# Notes on a two-helix minibinder against a UspA domain protein

The surface covered here is a mixed patch on the UspA domain protein: an aromatic and proline-rich loop region, one face of a helix carrying both positive and aromatic side chains, and an acidic helix end off to one side. The binder is a 65-residue minibinder that lays two helices across it. Everything below about structure or binding comes from computer prediction; none of it was measured at the bench.

Target sequence: MGQHILVPVDGSPQSEAALEYVLDSYADAEVTILHVVDPASPFGYGDDENFDFESYQAEGKRRHERATELLEEYGELASERGVAFDTRLKTGKPAVEILEAADDEDVDLIVMGSRGRSGVGRVLFGSVAETVTRRATVPVTIFKQRDDEKR

Starting binder: EPEPPFSEREGFMMYLALKALAQRLEAEGEDEDASIANKALAKVWERSTATIFHNEARRRRAQGQ

Computed backbone of the complex, before any changes:
Amino acid sequence: MGQHILVPVDGSPQSEAALEYVLDSYADAEVTILHVVDPASPFGYGDDENFDFESYQAEGKRRHERATELLEEYGELASERGVAFDTRLKTGKPAVEILEAADDEDVDLIVMGSRGRSGVGRVLFGSVAETVTRRATVPVTIFKQRDDEKR
Amino acid sequence: EPEPPFSEREGFMMYLALKALAQRLEAEGEDEDASIANKALAKVWERSTATIFHNEARRRRAQGQ
Repeated sequence: MGQHILVPVDGSPQSEAALEYVLDSYADAEVTILHVVDPASPFGYGDDENFDFESYQAEGKRRHERATELLEEYGELASERGVAFDTRLKTGKPAVEILEAADDEDVDLIVMGSRGRSGVGRVLFGSVAETVTRRATVPVTIFKQRDDEKR
Repeated sequence: EPEPPFSEREGFMMYLALKALAQRLEAEGEDEDASIANKALAKVWERSTATIFHNEARRRRAQGQ
């Protein structure tokens, strides 16, 4: 019997590597590929003091389009490998939505990158990975891409 | 095609209000209420995004058909 594995993705190299690891290592798994949009997250071109309606419309479209493209690309990757998969888009605080999705889907395992994309530079252990590891009721694998793989 | 529950501008105003409330509650250490505010913010954001795309689809049909 294959496992049901939740793989949160955000388009970072670490999240992509985590997904590829699962697809290559768990051929019999059912994989849920999850992306979370955090509407409170900084938008990346200016602070909240200059955020107007036009910027709100543009960021809404940009984030939706990016999320759609990301999930389509990763879904194609899973399909090419013949792995059973589902894609999910959630809105909210990433750690909360990941934990809720794990419970809602009754997953056996969460596999995620050690770092993700943030509005403030990257850290070795993102706060999302830390929170998920601490609060999950199922095993969590934190995938860390080796630095020498880029040579 | 269902009509959006609020206009794009209404969604923006609700977003601003809920984001400010969530930030204030977080700063005050009101974790339970902050969680509720962030859930509400997420709902408004999702509906706002749907409203944006619904209105664009309507405009495209009126122009490109």

On the target, the loop residues P39, A40, F43, F51 and D52 lie beside helix residues F53, Y56, Q57, G60, K61, R63 and H64, with T91 and K93 nearby and the acidic E97 and E100 at the edge. In the starting model, binder helix 1 placed F12 and Y15 among the aromatics. Binder helix 2 laid W45 across the middle, with K39 facing the acidic edge and F53 near K61 and H64. Both chains have an F53, so I say whose is meant.

## 1. Y15F/A42K/E46D

This mutant changed three binder residues. Y15, on helix 1, packed on target P39, F43, F51 and Y56 and hydrogen-bonded to the backbone of P39. On helix 2, A42 sat against T91, and E46 both packed on and hydrogen-bonded to T91.

If I had to sum up Y15F/A42K/E46D in a word, it'd be worse, and by a large predicted margin. The starting design stayed the running best. The model gave no trustworthy placement, so there were no new contacts to compare. One likely contributor was the long, charged lysine replacing a small alanine beside T91, but the three changes weren't separated.

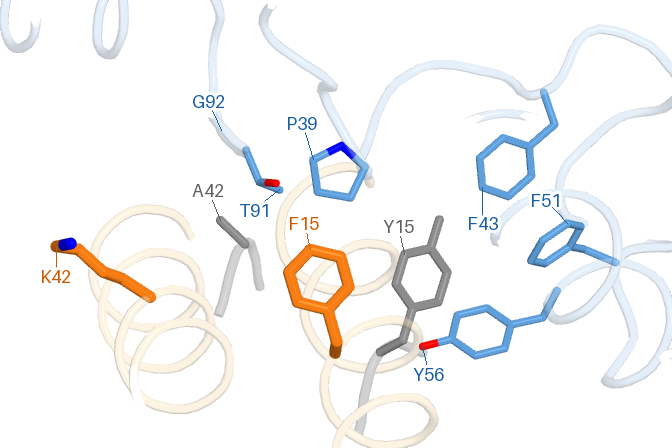
Close-up of Y15F and A42K laid onto the earlier design's pose, with the old side chains gray, the new ones orange and target residues P39, F43, F51, Y56, T91 and G92 blue. Here and below, any dashes link polar atoms that lie close in one sampled model; some don't hold up in repeat predictions, and the text doesn't count them.

## 2. A20G

A20 is on binder helix 1 and had no steady contact with the target. The change to glycine removed only a methyl group.

The thing to know about A20G is that it was predicted to weaken the interaction with the target severely. The running best was unchanged. The binder again had no reliable modelled position. Contacts can't explain this; glycine does loosen helices, which may have mattered.

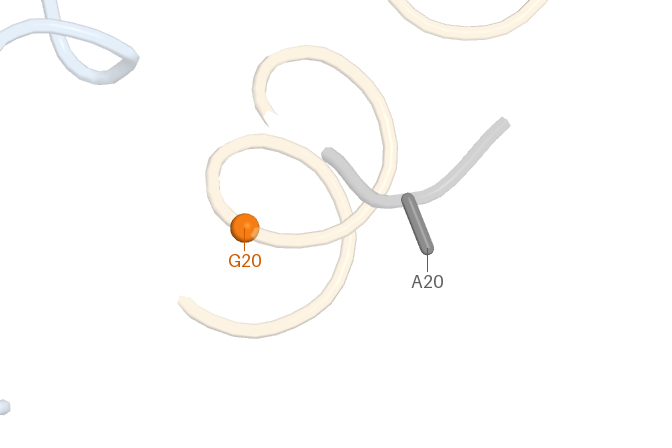
Close-up of A20G laid onto the earlier design's pose, with no target residue close enough to be drawn.

## 3. F12L/S48T

Binder F12, on helix 1, packed on target F51, D52, F53 and Y56. S48, on helix 2, packed on Y56 and hydrogen-bonded to it.

Probably, F12L/S48T leaves the binder binding the target less tightly, so the mutant was dropped. L12 kept F51, F53 and Y56 but lost D52, while T48 kept the packing on Y56 without the hydrogen bond. Y15 also came off F51, and W45 came off Y56 and E59. Leucine has no aromatic ring to offer this aromatic cluster, which is a plausible part of the loss.

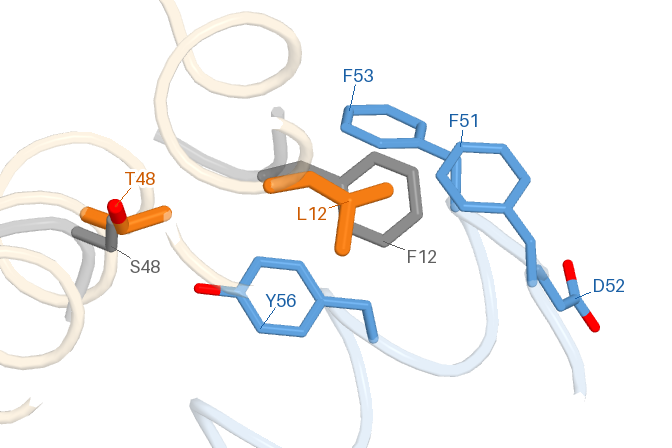
Close-up of F12L and S48T, with target residues F51, D52, F53 and Y56.

## 4. L41W/W45A/F53T

All three positions are on binder helix 2. L41 packed on target P39 and A40. W45 covered P39, F43, Y56, E59, G60, R63 and T91. The binder's F53 packed on K61 and H64.

Binding was evaluated for L41W/W45A/F53T, which hurt predicted binding badly. The starting design remained the running best. No dependable pose came out, so the new side chains can't be assigned contacts. Swapping a tryptophan for alanine gives up a great deal of hydrophobic surface, probably a large part of the problem, though the mutant doesn't isolate it.

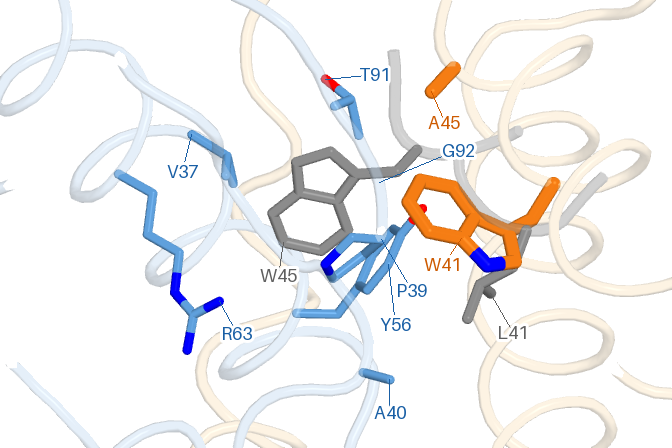
Close-up of L41W and W45A laid onto the earlier design's pose, with target residues V37, P39, A40, Y56, R63, T91 and G92.

## 5. W45R

This was a single change at W45, the central helix 2 residue, whose contacts ran from target P39 and F43 across Y56, E59, G60 and R63 to T91.

Comment attached to W45R: seems to hurt binding, with a large predicted drop. It wasn't kept. The model no longer placed the binder with any confidence. Arginine is long enough to reach, but it lacks the broad aromatic surface and brings a positive charge near the target's own R63.

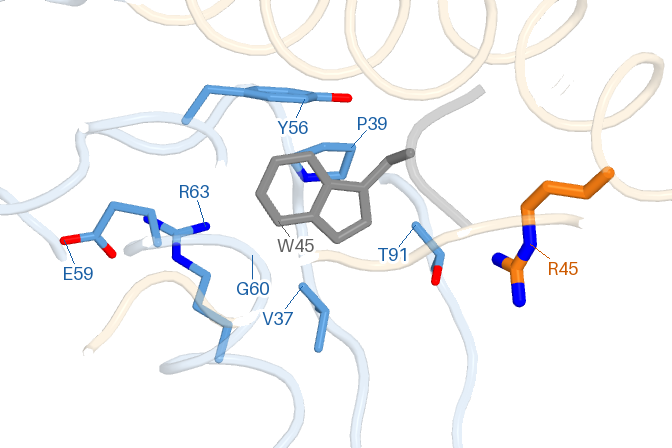
Close-up of W45R laid onto the earlier design's pose, with target residues V37, P39, Y56, E59, G60, R63 and T91.

## 6. F53L

Here the binder's F53, toward the far end of helix 2, became leucine. The phenylalanine had packed on target K61 and H64.

If I had to sum up F53L in a word, it'd be better, as predicted, and it became the running best. L53 kept H64 but let go of K61, while the backbone of binder G11 gained a hydrogen bond to Y56. Leucine is still hydrophobic, which fits the contact it kept, but the contacts don't clearly explain an improvement.

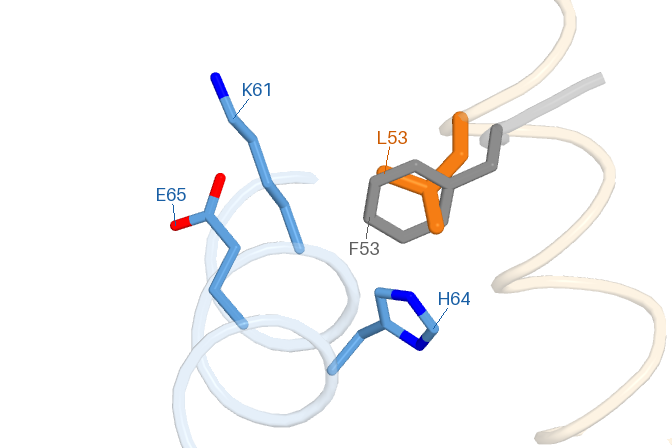
Close-up of F53L, with target residues K61, H64 and E65.

## 7. R9Y

R9 is near the start of binder helix 1, where it packed on the target's F53. The change put a tyrosine there.

The thing to know about R9Y is that it leaves the predicted interaction with the target about where it was. The running best carried on without it. Y9 packed on the same F53, so one contact was simply exchanged for a similar one.

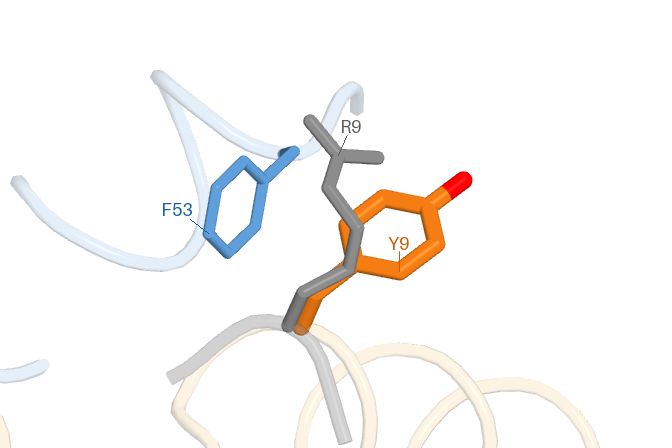
Close-up of R9Y, with target residue F53.

## 8. L53D

This mutant returned to binder position 53, where the leucine carried by the running best packed on target H64. The new residue was aspartate.

Probably, L53D leaves the binder binding the target less tightly, and it was not adopted. D53 only grazed H64, and binder E56 lost its packing on K61. A small, charged side chain is a poor replacement for a greasy one in a packing role.

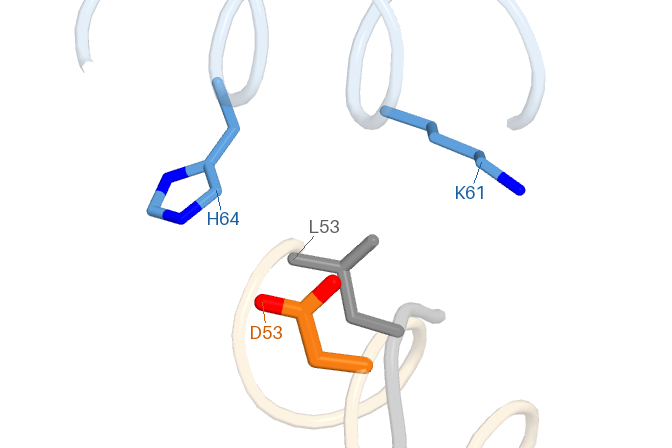
Close-up of L53D, with target residues K61 and H64.

## 9. S35H/T49I

Both changes were on binder helix 2. S35 had no steady target contact, and T49 packed on target H64.

Binding was evaluated for S35H/T49I, which helped predicted binding, and the pair was carried forward. H35 made only marginal contact with V96 and E100, and I49 packed on G60 instead of H64. L16 gained packing on F51. Against that, the G11 backbone hydrogen bond to Y56 was lost, as were W45's packing on E59 and E56's on K61. With gains and losses mixed, the contacts don't show which change helped.

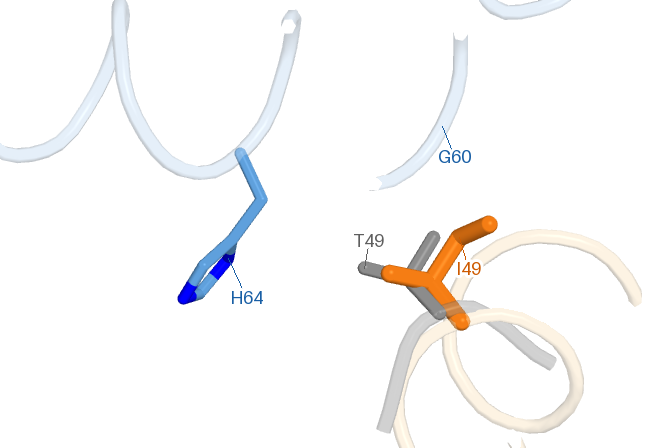
Close-up of T49I, with target residues G60 and H64.

## 10. P5L/A20G/T51V

P5 is in the loop before helix 1, A20 on helix 1 and T51 on helix 2. None had a steady target contact.

Comment attached to P5L/A20G/T51V: seems not to matter for predicted binding. The running best stayed put. The new residues didn't touch the target steadily either, which fits. A20G had looked very damaging alone in the starting design, so its effect may depend on the surrounding sequence.

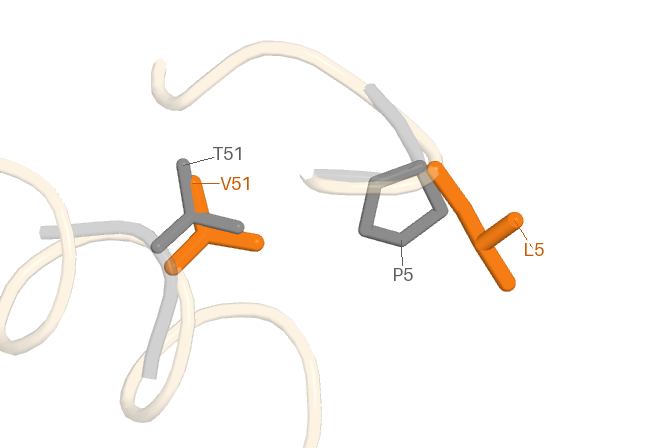
Close-up of P5L and T51V, with no target residue close enough to be drawn.

## 11. K39Y/I49S

K39, on binder helix 2, formed salt bridges with target E97 and E100. I49, further along the helix, packed on G60.

If I had to sum up K39Y/I49S in a word, it'd be worse, on prediction, so neither change was kept. Y39 found no steady partner, while S49 still packed on G60. The backbones of G11 and F12 gained hydrogen bonds to Y56, and W45 regained E59, but F12 and L16 both came off F51 and W45 came off T91. Losing the lysine's charge opposite two acids is the likeliest reason, though the changes came together.

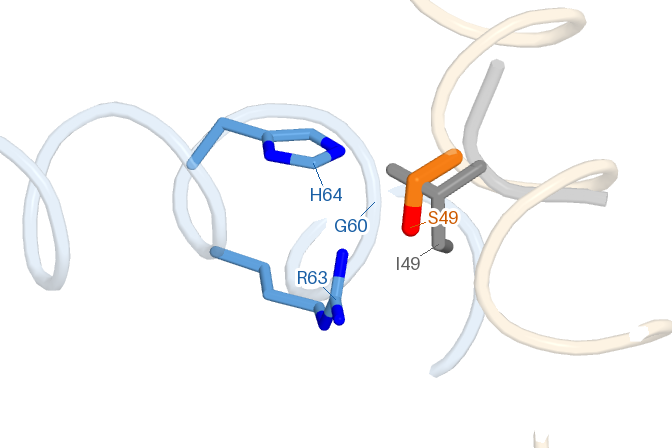
Close-up of I49S, with target residues G60, R63 and H64.

## 12. N38F

N38, on binder helix 2, packed on target K93. The change gave it a large aromatic ring.

The thing to know about N38F is that it leaves the interaction with the target alone, as far as the prediction can tell. It was not carried forward. F38 packed on K93 and also on the target's A40, but L16 lost F51. The extra packing may have been offset by that loss.

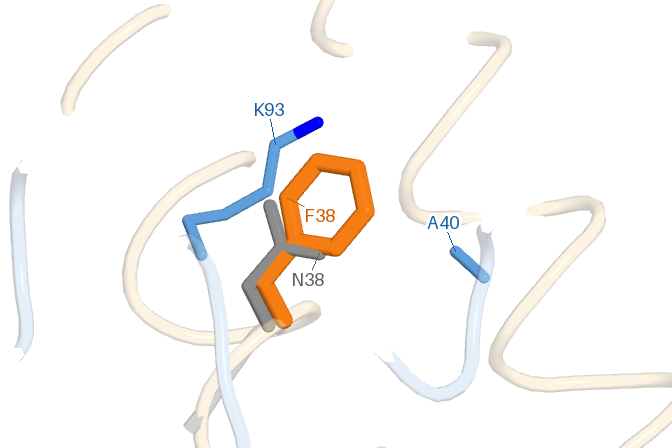
Close-up of N38F, with target residues A40 and K93.

## 13. R47I/S48G/L53F

All three changes were on binder helix 2. R47 had no steady target contact, S48 packed on and hydrogen-bonded to target Y56, and L53 packed on K61 and H64. L53F restored the starting residue.

Probably, R47I/S48G/L53F leaves the binder binding the target more tightly, and the mutant became the running best. I47 still touched nothing steadily, G48 barely reached Y56, and F53 held K61 and H64. L16 lost F51. The contacts don't account for the gain, and none of the three changes can claim it.

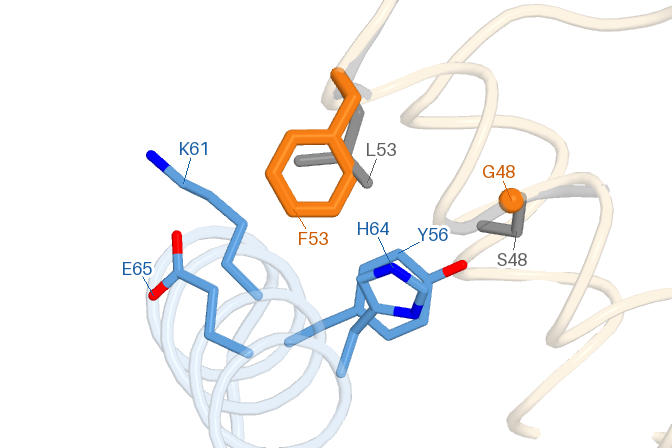
Close-up of S48G and L53F, with target residues Y56, K61, H64 and E65.

## 14. F12Y

Binder F12 packed on target F51, D52, F53 and Y56. Tyrosine keeps the ring and adds a hydroxyl.

Binding was evaluated for F12Y, which neither helped nor hurt predicted binding, and F12 stayed. Y12 kept all four neighbors and hydrogen-bonded to the backbone of the target's F53, while W45 lost R63. The polar hydroxyl may have cost about as much to bury as its new bond returned.

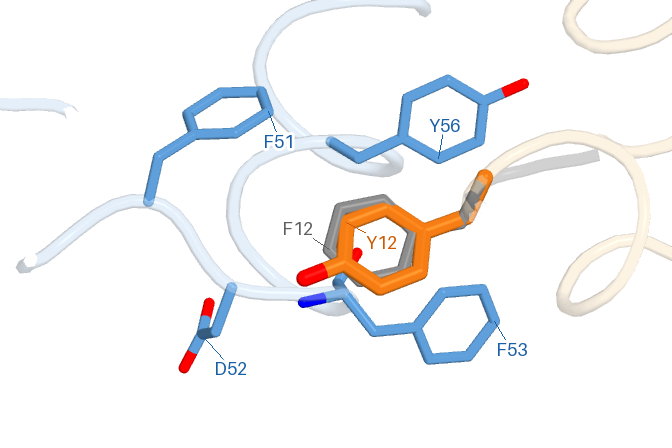
Close-up of F12Y, with target residues F51, D52, F53 and Y56.

## 15. N38F/W45N

N38 packed on target K93, and W45 on P39, F43, Y56, G60, R63 and T91. Both are on binder helix 2.

Comment attached to N38F/W45N: seems to hurt binding, by prediction, and the running best held. F38 stayed on K93, but N45 kept only P39, and I52 lost Y56. Since N38F alone had been neutral in an earlier background, the small, polar asparagine at 45 was probably the main cause.

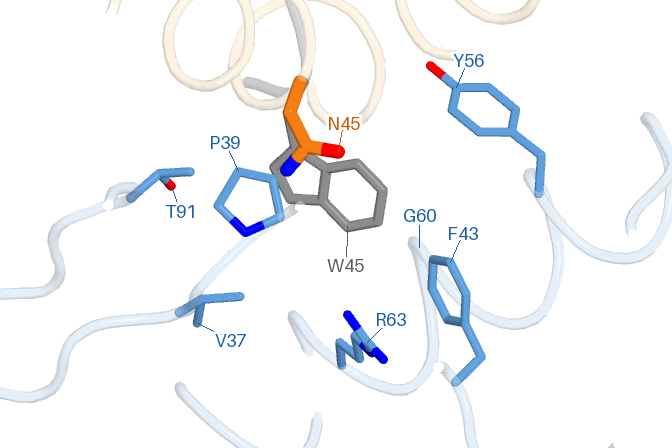
Close-up of W45N, with target residues V37, P39, F43, Y56, G60, R63 and T91.

## 16. F12Y/Y15F

This mutant moved a hydroxyl on and a hydroxyl off within binder helix 1. F12 packed on target F51, D52, F53 and Y56. Y15 packed on P39, F43, F51 and Y56, with a hydrogen bond to the backbone of P39.

If I had to sum up F12Y/Y15F in a word, it'd be neutral, again as a prediction, and it was not taken up. Y12 hydrogen-bonded to the backbones of F51 and F53 and still packed on D52, F53 and Y56. F15 kept all its packing but lost the bond to P39. Both rings survived, which probably mattered more than where the hydroxyl sat.

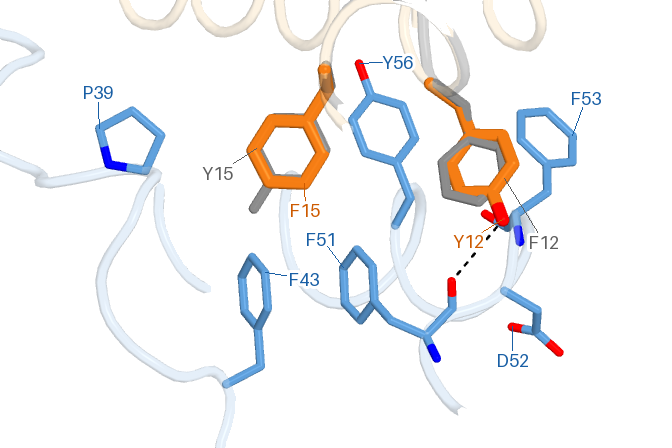
Close-up of F12Y and Y15F, with target residues P39, F43, F51, D52, F53 and Y56.

## 17. F12E/E26K/N38R

F12 again packed on target F51, D52, F53 and Y56. E26, late in binder helix 1, formed a salt bridge with K93, and N38 packed on K93.

The thing to know about F12E/E26K/N38R is that it was predicted to weaken the interaction with the target greatly. It was discarded. The binder settled in a different pose: E12 hydrogen-bonded to Q57, K26 had no steady contact, and R38 only brushed D48 and E49. Putting a charge in place of an aromatic ring, and positive charges near K93, both plausibly contributed.

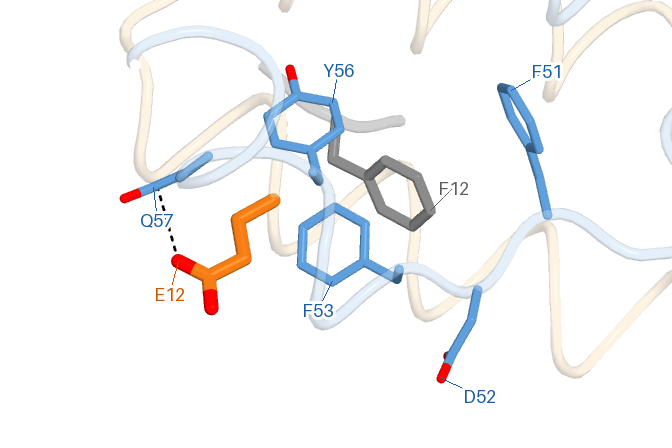
Close-up of F12E, with target residues F51, D52, F53, Y56 and Q57.

## 18. H35S/I49T

This mutant put both positions back to their starting residues. H35 grazed target V96 and E100, and I49 packed on G60 and H64.

Probably, H35S/I49T leaves the binder binding the target just as tightly, so the running best was unchanged. S35 touched nothing steadily and T49 kept only H64. W45 picked up E59, and I52 lost Y56. The earlier predicted benefit of S35H/T49I was therefore not evident in this later background.

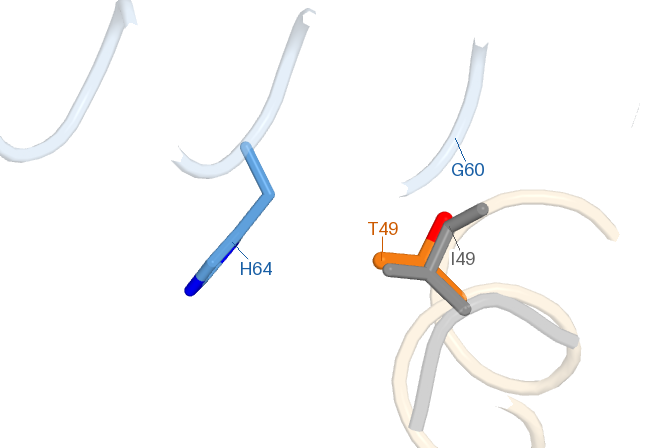
Close-up of I49T, with target residues G60 and H64.

## 19. I49L

I49 packed on target G60 and H64. Leucine is the same size and just as hydrophobic.

Binding was evaluated for I49L, which neither helped nor hurt predicted binding, and I49 was retained. L49 kept both neighbors, though I52 came off Y56. Such a close match in size and polarity fits a flat result.

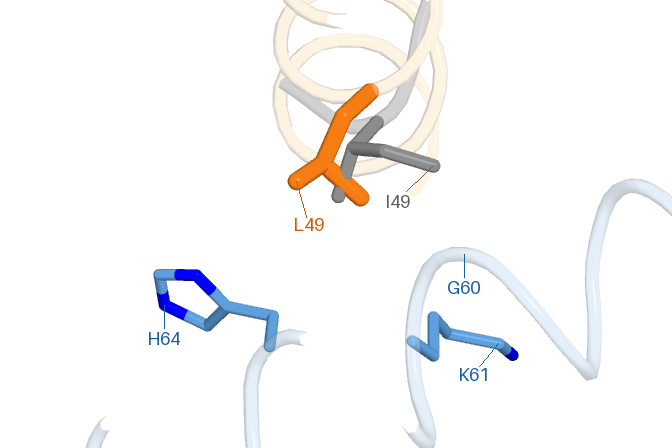
Close-up of I49L, with target residues G60, K61 and H64.

## The final design

The last running best was the mutant from trial 13. It differs from the start by S35H, T49I, R47I and S48G, with phenylalanine back at 53, and it was predicted to bind far better than the starting design, in a confidently modelled pose.

Final binder: EPEPPFSEREGFMMYLALKALAQRLEAEGEDEDAHIANKALAKVWEIGIATIFHNEARRRRAQGQ

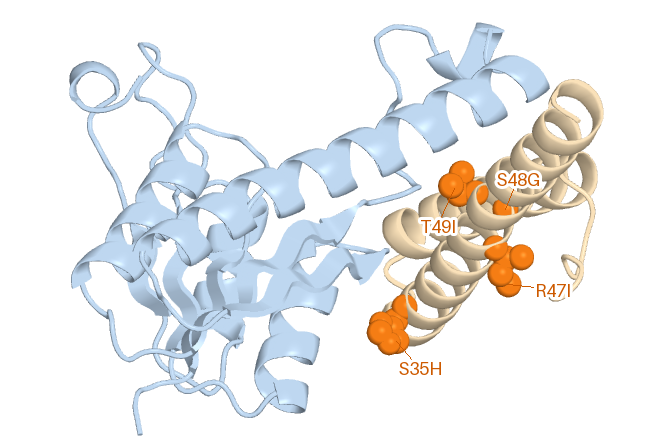
The whole final complex, with the target pale blue, the binder pale orange and the side chains that differ from the start shown as orange spheres.

## What this target wants from a binder

The predictions favor a tryptophan at binder position 45, lying over P39, F43, Y56, G60, R63 and T91. Arginine there was very damaging on its own, and the mutants with alanine or asparagine also lost ground. Position 12 should stay aromatic for the F51, F53 and Y56 cluster: phenylalanine and tyrosine looked equivalent, while the mutants carrying leucine or glutamate fared worse. Position 15 also suits an aromatic ring, and its hydroxyl looked dispensable when F12Y was present.

Near K61 and H64, position 53 favors a hydrophobic side chain. Leucine and phenylalanine both appeared in improved designs, and aspartate was unfavorable. Lysine at 39 is a sensible match for E97 and E100, though its loss was only tested alongside I49S. Keeping E26 opposite K93 is reasonable on charge grounds, with the same kind of doubt.

Other positions look more forgiving. Position 49 accepted threonine, isoleucine or leucine in the later design, and R9Y and N38F changed little. The hydrogen bond from S48 to Y56 doesn't seem essential, since a mutant without it improved. What to avoid, above all, is putting charged or small polar groups where the central aromatic and hydrophobic side chains sit. A20G deserves caution too, because its predicted effect varied with background and the contacts don't say why.